Designing a minibinder against a bacterial acetyltransferase

The most distinctive feature of this site is a tryptophan on a loop near the end of the target chain: a broad, flat, greasy side chain with arginines close by on both sides. The target is a putative colanic acid biosynthesis acetyltransferase from Bacteria, and the sequence used here may be one domain of it. The binder is a 72-residue minibinder whose contacts come mostly from three helices.

Target sequence: MRLFGAKVGQGVYVAPSARIWYPGNLVLEDFAAIADHADIYCMAQITIGKYAVISKRAHICTGTHDIDGEFFQLMTSPIVIGDYAWITADAFVGPGVIVGEGAVLGTHGVTVKNLKPWTVYAGNPAREIKPRQPFYRSDVPMRGWREPAERSAAAR

Starting design: SSGSDEEAEESFLAAIMALAYVESNDFTYEEIEEFIQELRELAKEAPQHAKQYEDMIEVLQKRQREWLERNQ

Modelled complex:
Amino acid sequence: MRLFGAKVGQGVYVAPSARIWYPGNLVLEDFAAIADHADIYCMAQITIGKYAVISKRAHICTGTHDIDGEFFQLMTSPIVIGDYAWITADAFVGPGVIVGEGAVLGTHGVTVKNLKPWTVYAGNPAREIKPRQPFYRSDVPMRGWREPAERSAAAR
Amino acid sequence: SSGSDEEAEESFLAAIMALAYVESNDFTYEEIEEFIQELRELAKEAPQHAKQYEDMIEVLQKRQREWLERNQ
């Protein structure tokens, strides 16, 4: 019952080794995927949009402590991972972040700020690198979808 | 994981992106059928993802059926 209480869409994949904390706060839309050893810390709601990918060992964390609070109390804030977004291997997304539709957070990237749609970010703290081409171009042929990484940066 | 598990995961993640692309654009009935056949082969090669590949195929077949209804 690792996902007990979660809302889970069609075709969702969650790797057996992924760790899901408090799945009652988790929403996984159609064809979302969570890869090996990802850590999903749902002290507040996490929504992972359709076709979004959380790669190996990525950490999606809704909680932090208020270091200025009288009791150093746990503070939580919901996270939204937009449709088509790609949180790549070993990346970190902090409390209250909205990852825009189609945004990419590069390997080992760390963000505690929102990411713009269809934009590639990298580093710690994450910085905008380049735009990502949206999927809405009707003149792009289907051929080559199985070709290596160059044609699908998000496959990483 | 082993190299074959890594390759299967890479193919599976690429398939998610390909499905998103197909669902966001106009493709012919025949092009979708070709994609379905590729997904069927991947499902045979990677039992750990077979359920997800089957769900992808269902979405594509539903689109094909809707196209047929509109073009009668």

The tryptophan is Trp145, which sits between Gly144 and Arg146, with Arg143 close by. In the starting model, binder residues from helix 1 and helix 2 pack on Trp145. Further along helix 1, binder side chains meet a second greasy patch made by the target's Tyr51, Val53, Trp86 and Phe135. Acidic residues near the start of that helix face the target's Lys56, and helix 3 covers Gly11, Val12, Tyr13 and Phe31.

Everything said here about structure or binding comes from computed predictions, not from laboratory measurements. Each round tests one or two edits on the current lead, which at first is the starting design.

Round 1 tries A20V/Q52Y, on helix 1 and helix 3 of the binder. The predicted effect is strongly negative, and the current lead stays. Ala20 packs on the target's Tyr51, Tyr84 and Phe135, while Gln52 packs on Gly11 and Tyr13 and hydrogen-bonds to the backbone of Val12. The model of the variant settles on no reliable arrangement, so its new contacts cannot be read. Both new side chains are larger than the old ones, and crowding is a possible reason, but the pair cannot be separated.

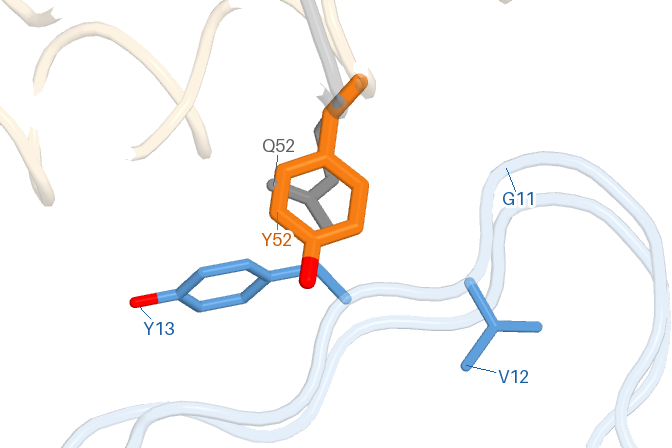
Close-up of Q52Y near the target's Gly11, Val12 and Tyr13, with the old side chain in gray, the new one in orange and the target's residues in blue. Only one of the repeated predictions is pictured each time, with dashes for its possible hydrogen bonds; a bond that most other predictions lack is treated as absent in the text.

Round 2 tries D55N/M56A, neighbors on helix 3. Together they are predicted to destabilize the complex strongly, so neither is kept. Asp55 hydrogen-bonds to the backbone of the target's Gly11 and packs on Gln10, Gly11 and Phe31; Met56 also packs on Phe31. The variant gives no dependable pose. Alanine offers much less greasy surface to Phe31 than methionine, and asparagine lacks aspartate's charge; either loss may contribute.

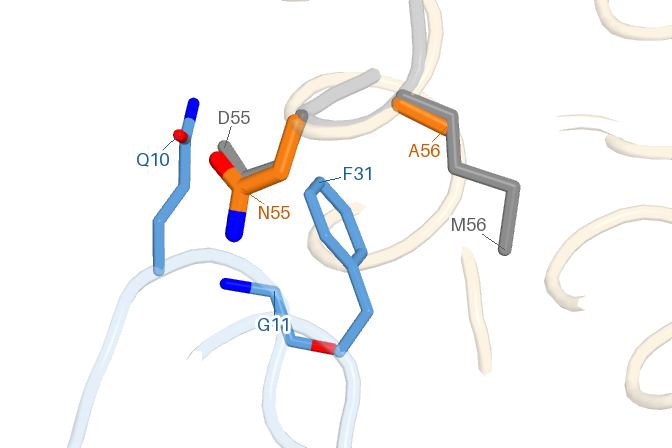
Close-up of D55N/M56A, laid onto the earlier design's pose, near the target's Gln10, Gly11 and Phe31.

Round 3 tries E6F/E23K, at opposite ends of helix 1. The predicted effect is strongly negative, and the current lead is unchanged. Glu6 forms a salt bridge with the target's Lys56, whereas Glu23 makes only marginal contact with Tyr51. No trustworthy placement emerges for the variant. Phenylalanine cannot pair with a lysine's charge, which may explain part of the loss, though the share due to E23K is unknown.

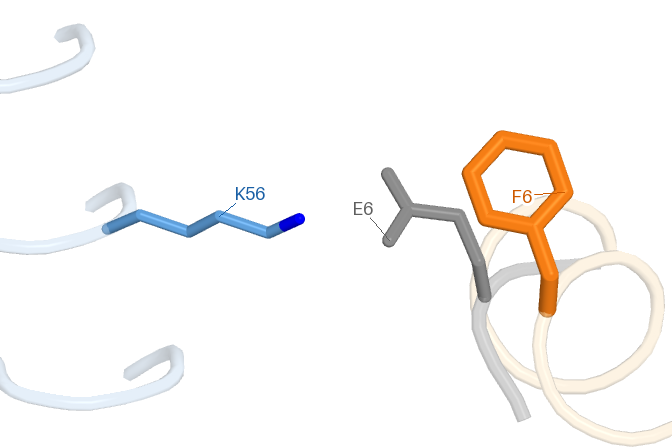
Close-up of E6F near the target's Lys56.

Round 4 tries E9A alone, one helical turn after Glu6. This single edit is predicted to destabilize the complex strongly, and it is dropped. Glu9 forms a salt bridge with the target's Lys56 but also lies close to Asp36, which carries the same charge. Alanine removes the attraction and the repulsion together. Since the binding pose is no longer predicted with confidence, the attraction probably matters more than the repulsion.

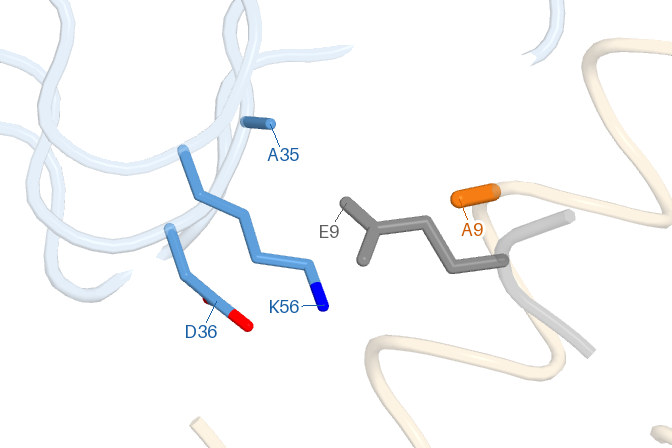
Close-up of E9A, laid onto the earlier design's pose, near the target's Ala35, Asp36 and Lys56.

Round 5 tries S11E, also on helix 1. The predicted effect is neutral, so the current lead stays. Ser11 only grazes the target's Trp145; Glu11 forms a salt bridge with Arg146. Elsewhere, Glu10 gains a salt bridge with Lys56 as Glu6 loses its own, and Gln52 and Asp55 lose their hydrogen bonds to the backbone of Val12 and Gly11. The new charge pairing is plausibly offset by those losses.

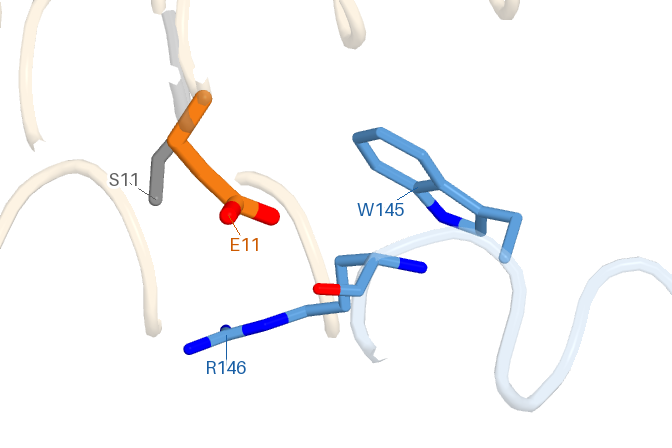
Close-up of S11E near the target's Trp145 and Arg146.

Round 6 tries E9Q/L13W on helix 1. Its predicted effect is strongly negative, and both edits are discarded. Glu9 has its salt bridge with the target's Lys56, and Leu13 packs on Val53 and Trp86. The variant has no pose that can be relied on. Glutamine is close to glutamate in size but uncharged, so losing the charge may hurt here as in E9A; the much larger tryptophan may add to the trouble.

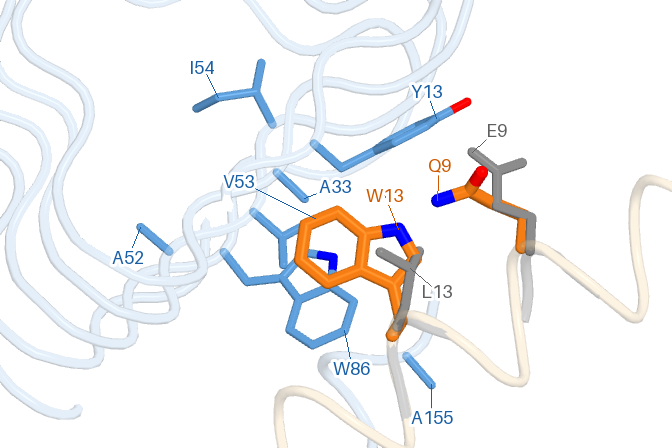
Close-up of E9Q/L13W, laid onto the earlier design's pose, near the target's Tyr13, Val53, Trp86 and neighboring residues.

Round 7 tries L39E on helix 2. The edit is predicted to destabilize the complex, clearly though less severely than most of the losses so far, and the lead keeps its leucine. Leu39 makes slight contact with the target's Trp145. With glutamate, the modelled pose becomes unreliable. A likely reason is that a charged side chain suits the neighborhood of this greasy ring less well than leucine does.

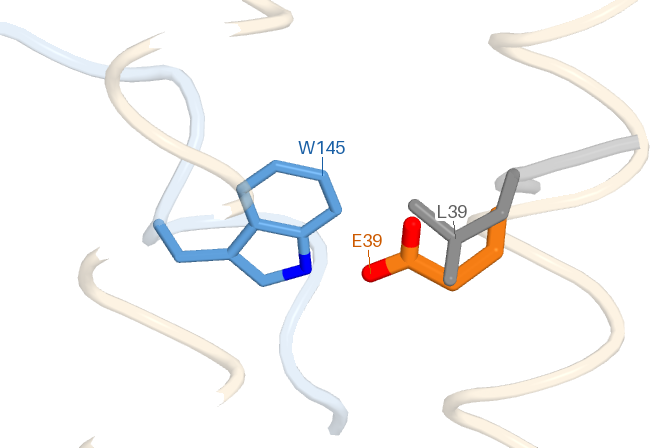
Close-up of L39E near the target's Trp145.

Round 8 tries S24L/N25Y, where helix 1 runs into a loop. The predicted effect is close to nil, and the pair is not carried forward. Ser24 packs on the target's Phe135 and Tyr136, and Asn25 hydrogen-bonds to the backbone of Phe135 and Ser138. After a shift in the pose, Leu24 packs on Tyr84 and Trp118, and Tyr25 on Pro134. Tyr21 loses its hydrogen bond to the backbone of Val140. New greasy contacts seem to be paid for with lost polar ones.

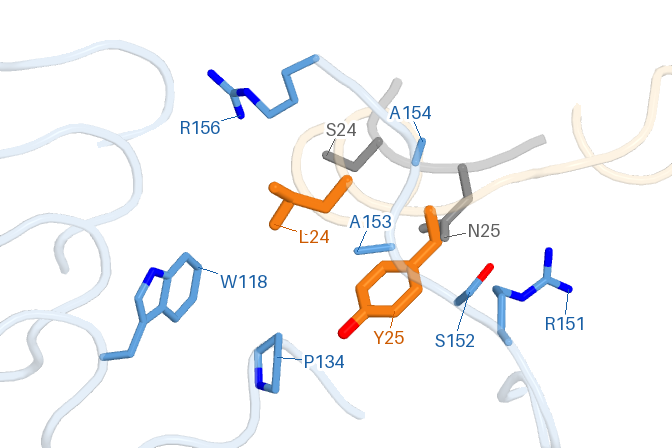
Close-up of S24L/N25Y near the target's Trp118, Pro134, Arg151 and neighboring residues.

Round 9 tries M17F, in the middle of helix 1. The predicted effect is positive, and M17F becomes part of the current lead. Met17 packs on the target's Trp86 and Phe135. Phe17 keeps both contacts and adds Val53. An aromatic ring is well suited to a pocket lined by other greasy and aromatic side chains, which probably accounts for the gain.

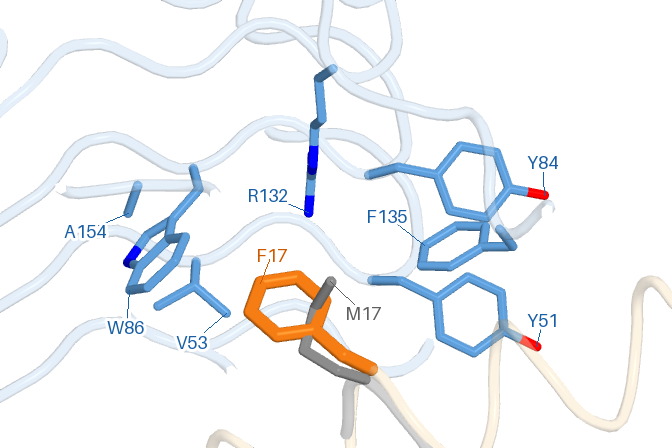
Close-up of M17F near the target's Val53, Trp86, Phe135 and neighboring residues.

Round 10 tries E34F, at the start of helix 2. It is predicted to destabilize the complex strongly, and glutamate stays. Glu34 has no steady contact with the target in this lead, and Phe34 only brushes Trp145. The pose shifts, however, and Ala14, Ala15 and Ala18 all lose their packing on Trp145. The loss of that shared contact is the likeliest reason, since the new ring gives little in return.

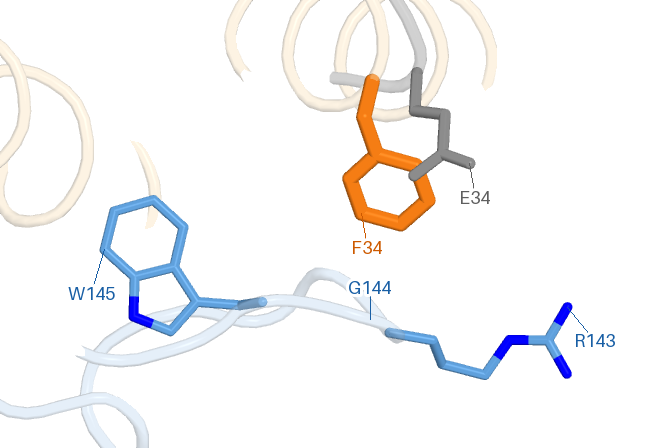
Close-up of E34F near the target's Arg143, Gly144 and Trp145.

Round 11 tries E45D, further along helix 2. The predicted effect is negligible, and the current lead is kept. Glu45 forms a salt bridge with the target's Arg146; Asp45 has the same charge on a shorter side chain and makes no steady contact. This one salt bridge therefore seems to add little to the predicted binding.

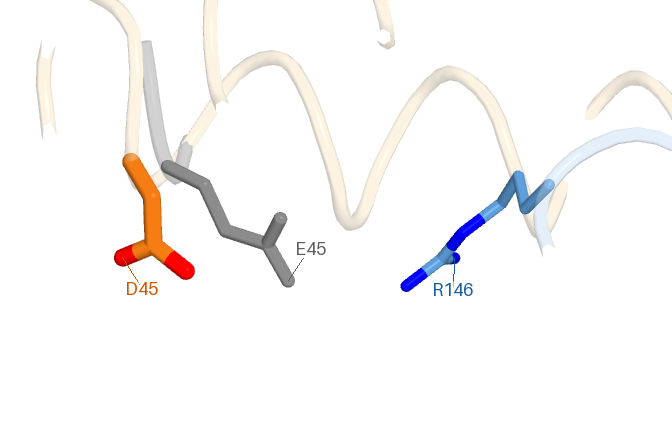
Close-up of E45D near the target's Arg146.

Round 12 tries F17K/L39F, on helix 1 and helix 2. The predicted effect is strongly negative, and neither edit is retained. Phe17 packs on the target's Val53, Trp86 and Phe135, and Leu39 lightly touches Trp145. The variant yields no convincing pose. Putting a positive charge into the greasy pocket around Phe17 is a plausible cause, but the contribution of L39F remains open.

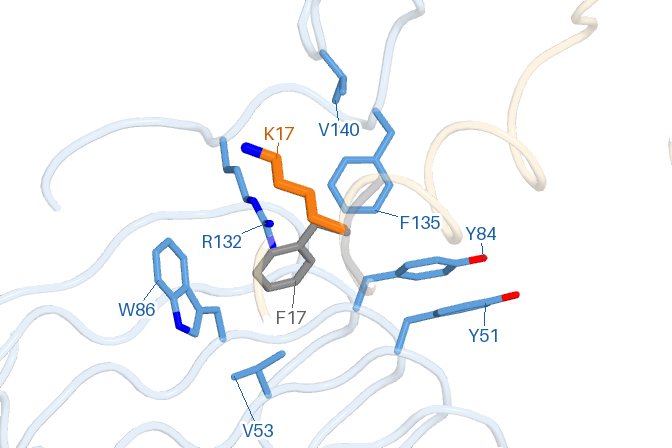
Close-up of F17K near the target's Val53, Trp86, Phe135 and neighboring residues.

Round 13 tries A18Q on helix 1. It is predicted to stabilize the complex, and it joins M17F in the current lead. Ala18 packs on the target's Trp145; the longer Gln18 packs on both Trp145 and Met142. Glu38 loses its hydrogen bond to Trp145 in the same model. The extra reach of glutamine probably outweighs that loss.

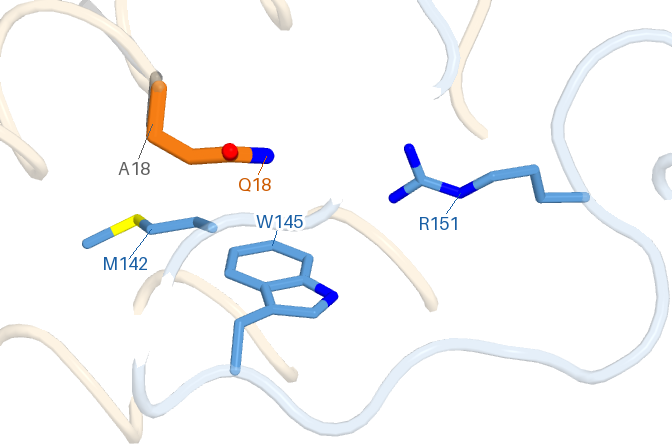
Close-up of A18Q near the target's Met142, Trp145 and Arg151.

Round 14 tries A20I/Y21H, side by side on helix 1. The predicted effect is strongly negative, and the lead keeps Ala20 and Tyr21. Ala20 packs on the target's Tyr51, Tyr84 and Phe135, and Tyr21 on Phe135. No firm pose is predicted for the variant. Isoleucine is bulkier than alanine, and histidine has a smaller ring than tyrosine; either change could disturb the fit.

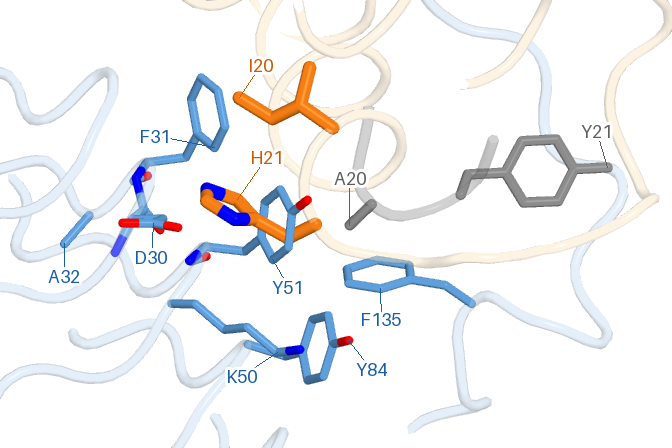
Close-up of A20I/Y21H, laid onto the earlier design's pose, near the target's Tyr51, Tyr84, Phe135 and neighboring residues.

Round 15 tries F12L/E23L, both on helix 1. Together they are predicted to stabilize the complex, and both enter the current lead. Leu12 packs on the target's Tyr13, just as Phe12 does. Leu23 packs on Tyr51, which Glu23 hardly reaches. Glu9 also gains a hydrogen bond to Tyr13 and packing on Tyr13 and Ala35. Replacing a charge with a greasy side chain beside Tyr51 may help, but the two edits are not tested apart.

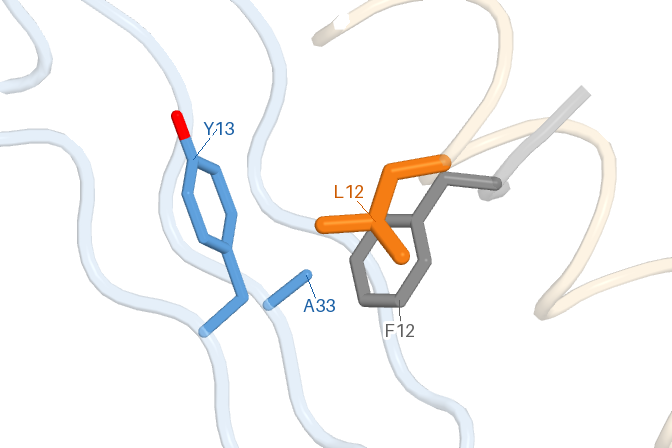
Close-up of F12L near the target's Tyr13 and Ala33.

Round 16 tries A15G/K44E, on helix 1 and helix 2. The predicted effect is positive, and both edits are carried forward. In this lead neither Ala15 nor Lys44 has a steady contact with the target. Afterwards Gly15 only skims Trp145, and Glu44 still touches nothing steadily. Ala14 now packs on Trp145 and Tyr21 on Val140, but these contacts do not show which edit helps, or why.

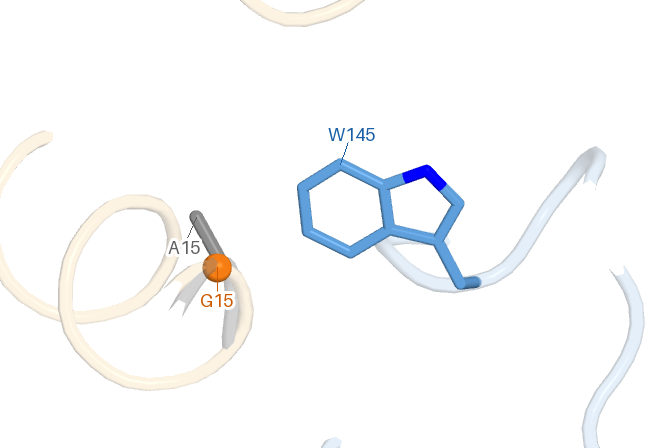
Close-up of A15G near the target's Trp145, with the old binder laid onto the new pose.

Round 17 tries A20L/L42M, on helix 1 and helix 2. The pair is predicted to destabilize the complex strongly, and the current lead stands. Ala20 again packs on the target's Tyr51, Tyr84 and Phe135, and Leu42 packs on Trp145 and Arg146. The variant lacks a credible pose. Leucine, like valine and isoleucine before it, may be too large for position 20, although each was tested with a partner.

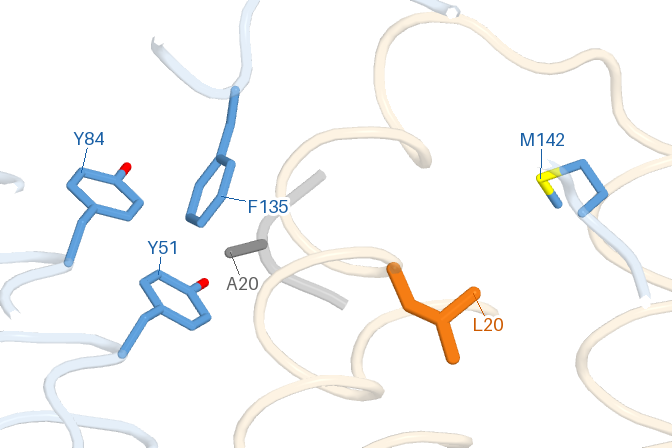
Close-up of A20L, laid onto the earlier design's pose, near the target's Tyr51, Tyr84, Phe135 and Met142.

Round 18 tries Y21M/Q52W, on helix 1 and helix 3. The predicted effect is strongly negative, and neither edit is adopted. Tyr21 packs on the target's Phe135, Arg137, Ser138 and Val140 and hydrogen-bonds to the backbone of the last three. Gln52 packs on Tyr13 and hydrogen-bonds to the backbone of Val12. The variant's pose is too uncertain to interpret. Methionine's side chain cannot replace tyrosine's hydrogen bonds, which is one likely reason; the bulk of Trp52 may be another.

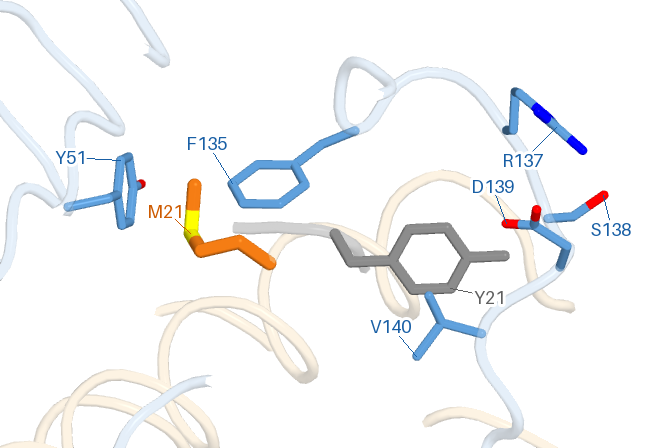
Close-up of Y21M, laid onto the earlier design's pose, near the target's Phe135, Arg137, Ser138, Val140 and neighboring residues.

The best design overall is the lead left by round 16. It carries F12L/A15G/M17F/A18Q/E23L/K44E, and it is predicted to be much more favorable than the starting design, with a confidently modelled interface.

Final design: SSGSDEEAEESLLAGIFQLAYVLSNDFTYEEIEEFIQELRELAEEAPQHAKQYEDMIEVLQKRQREWLERNQ

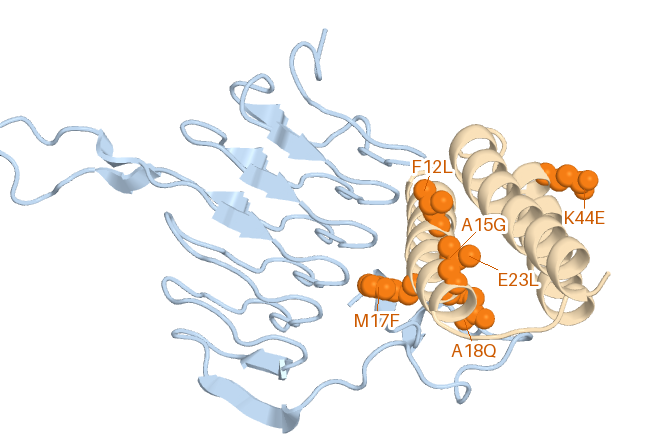
The whole final complex, with the target in pale blue, the binder in pale orange and the side chains that differ from the start shown as orange spheres.

For this target, the predictions favor a binder whose first helix carries most of the interface. Its greasy face has leucine or isoleucine at positions 12, 13, 16 and 19, and phenylalanine at 17, to cover the target's Tyr13, Phe31, Tyr51, Val53, Trp86 and Phe135. Position 20 appears to need something as small as alanine: three larger side chains there all come with strong predicted losses, though never alone. Tyrosine looks best at 21, where it packs and hydrogen-bonds at once, with the same caution about paired edits.

Acidic side chains suit the end of helix 1 that faces Lys56. Glu9 is the best supported, because removing it alone is strongly unfavorable in the predictions; Glu6 and Glu10 also pair with Lys56 in the final model. Around Trp145, the predictions favor glutamine at 18 and leucine at 39 and 42, with glutamates at 34, 38, 41 and 45 near Arg143 and Arg146. Of these, Glu45 can be shortened to aspartate at little predicted cost. On helix 3, Gln52, Asp55 and Met56 are worth keeping, since every combination that changes them fares much worse.

The changes to avoid are a negative charge at 39, a phenylalanine at 34 and the loss of the negative charge at 9. Lysine at 17 and aromatic side chains at 52 also look unfavorable, but those edits were only tested with partners. The benefits of F12L, E23L, A15G and K44E likewise belong to their pairs, and testing each edit alone would show which ones matter.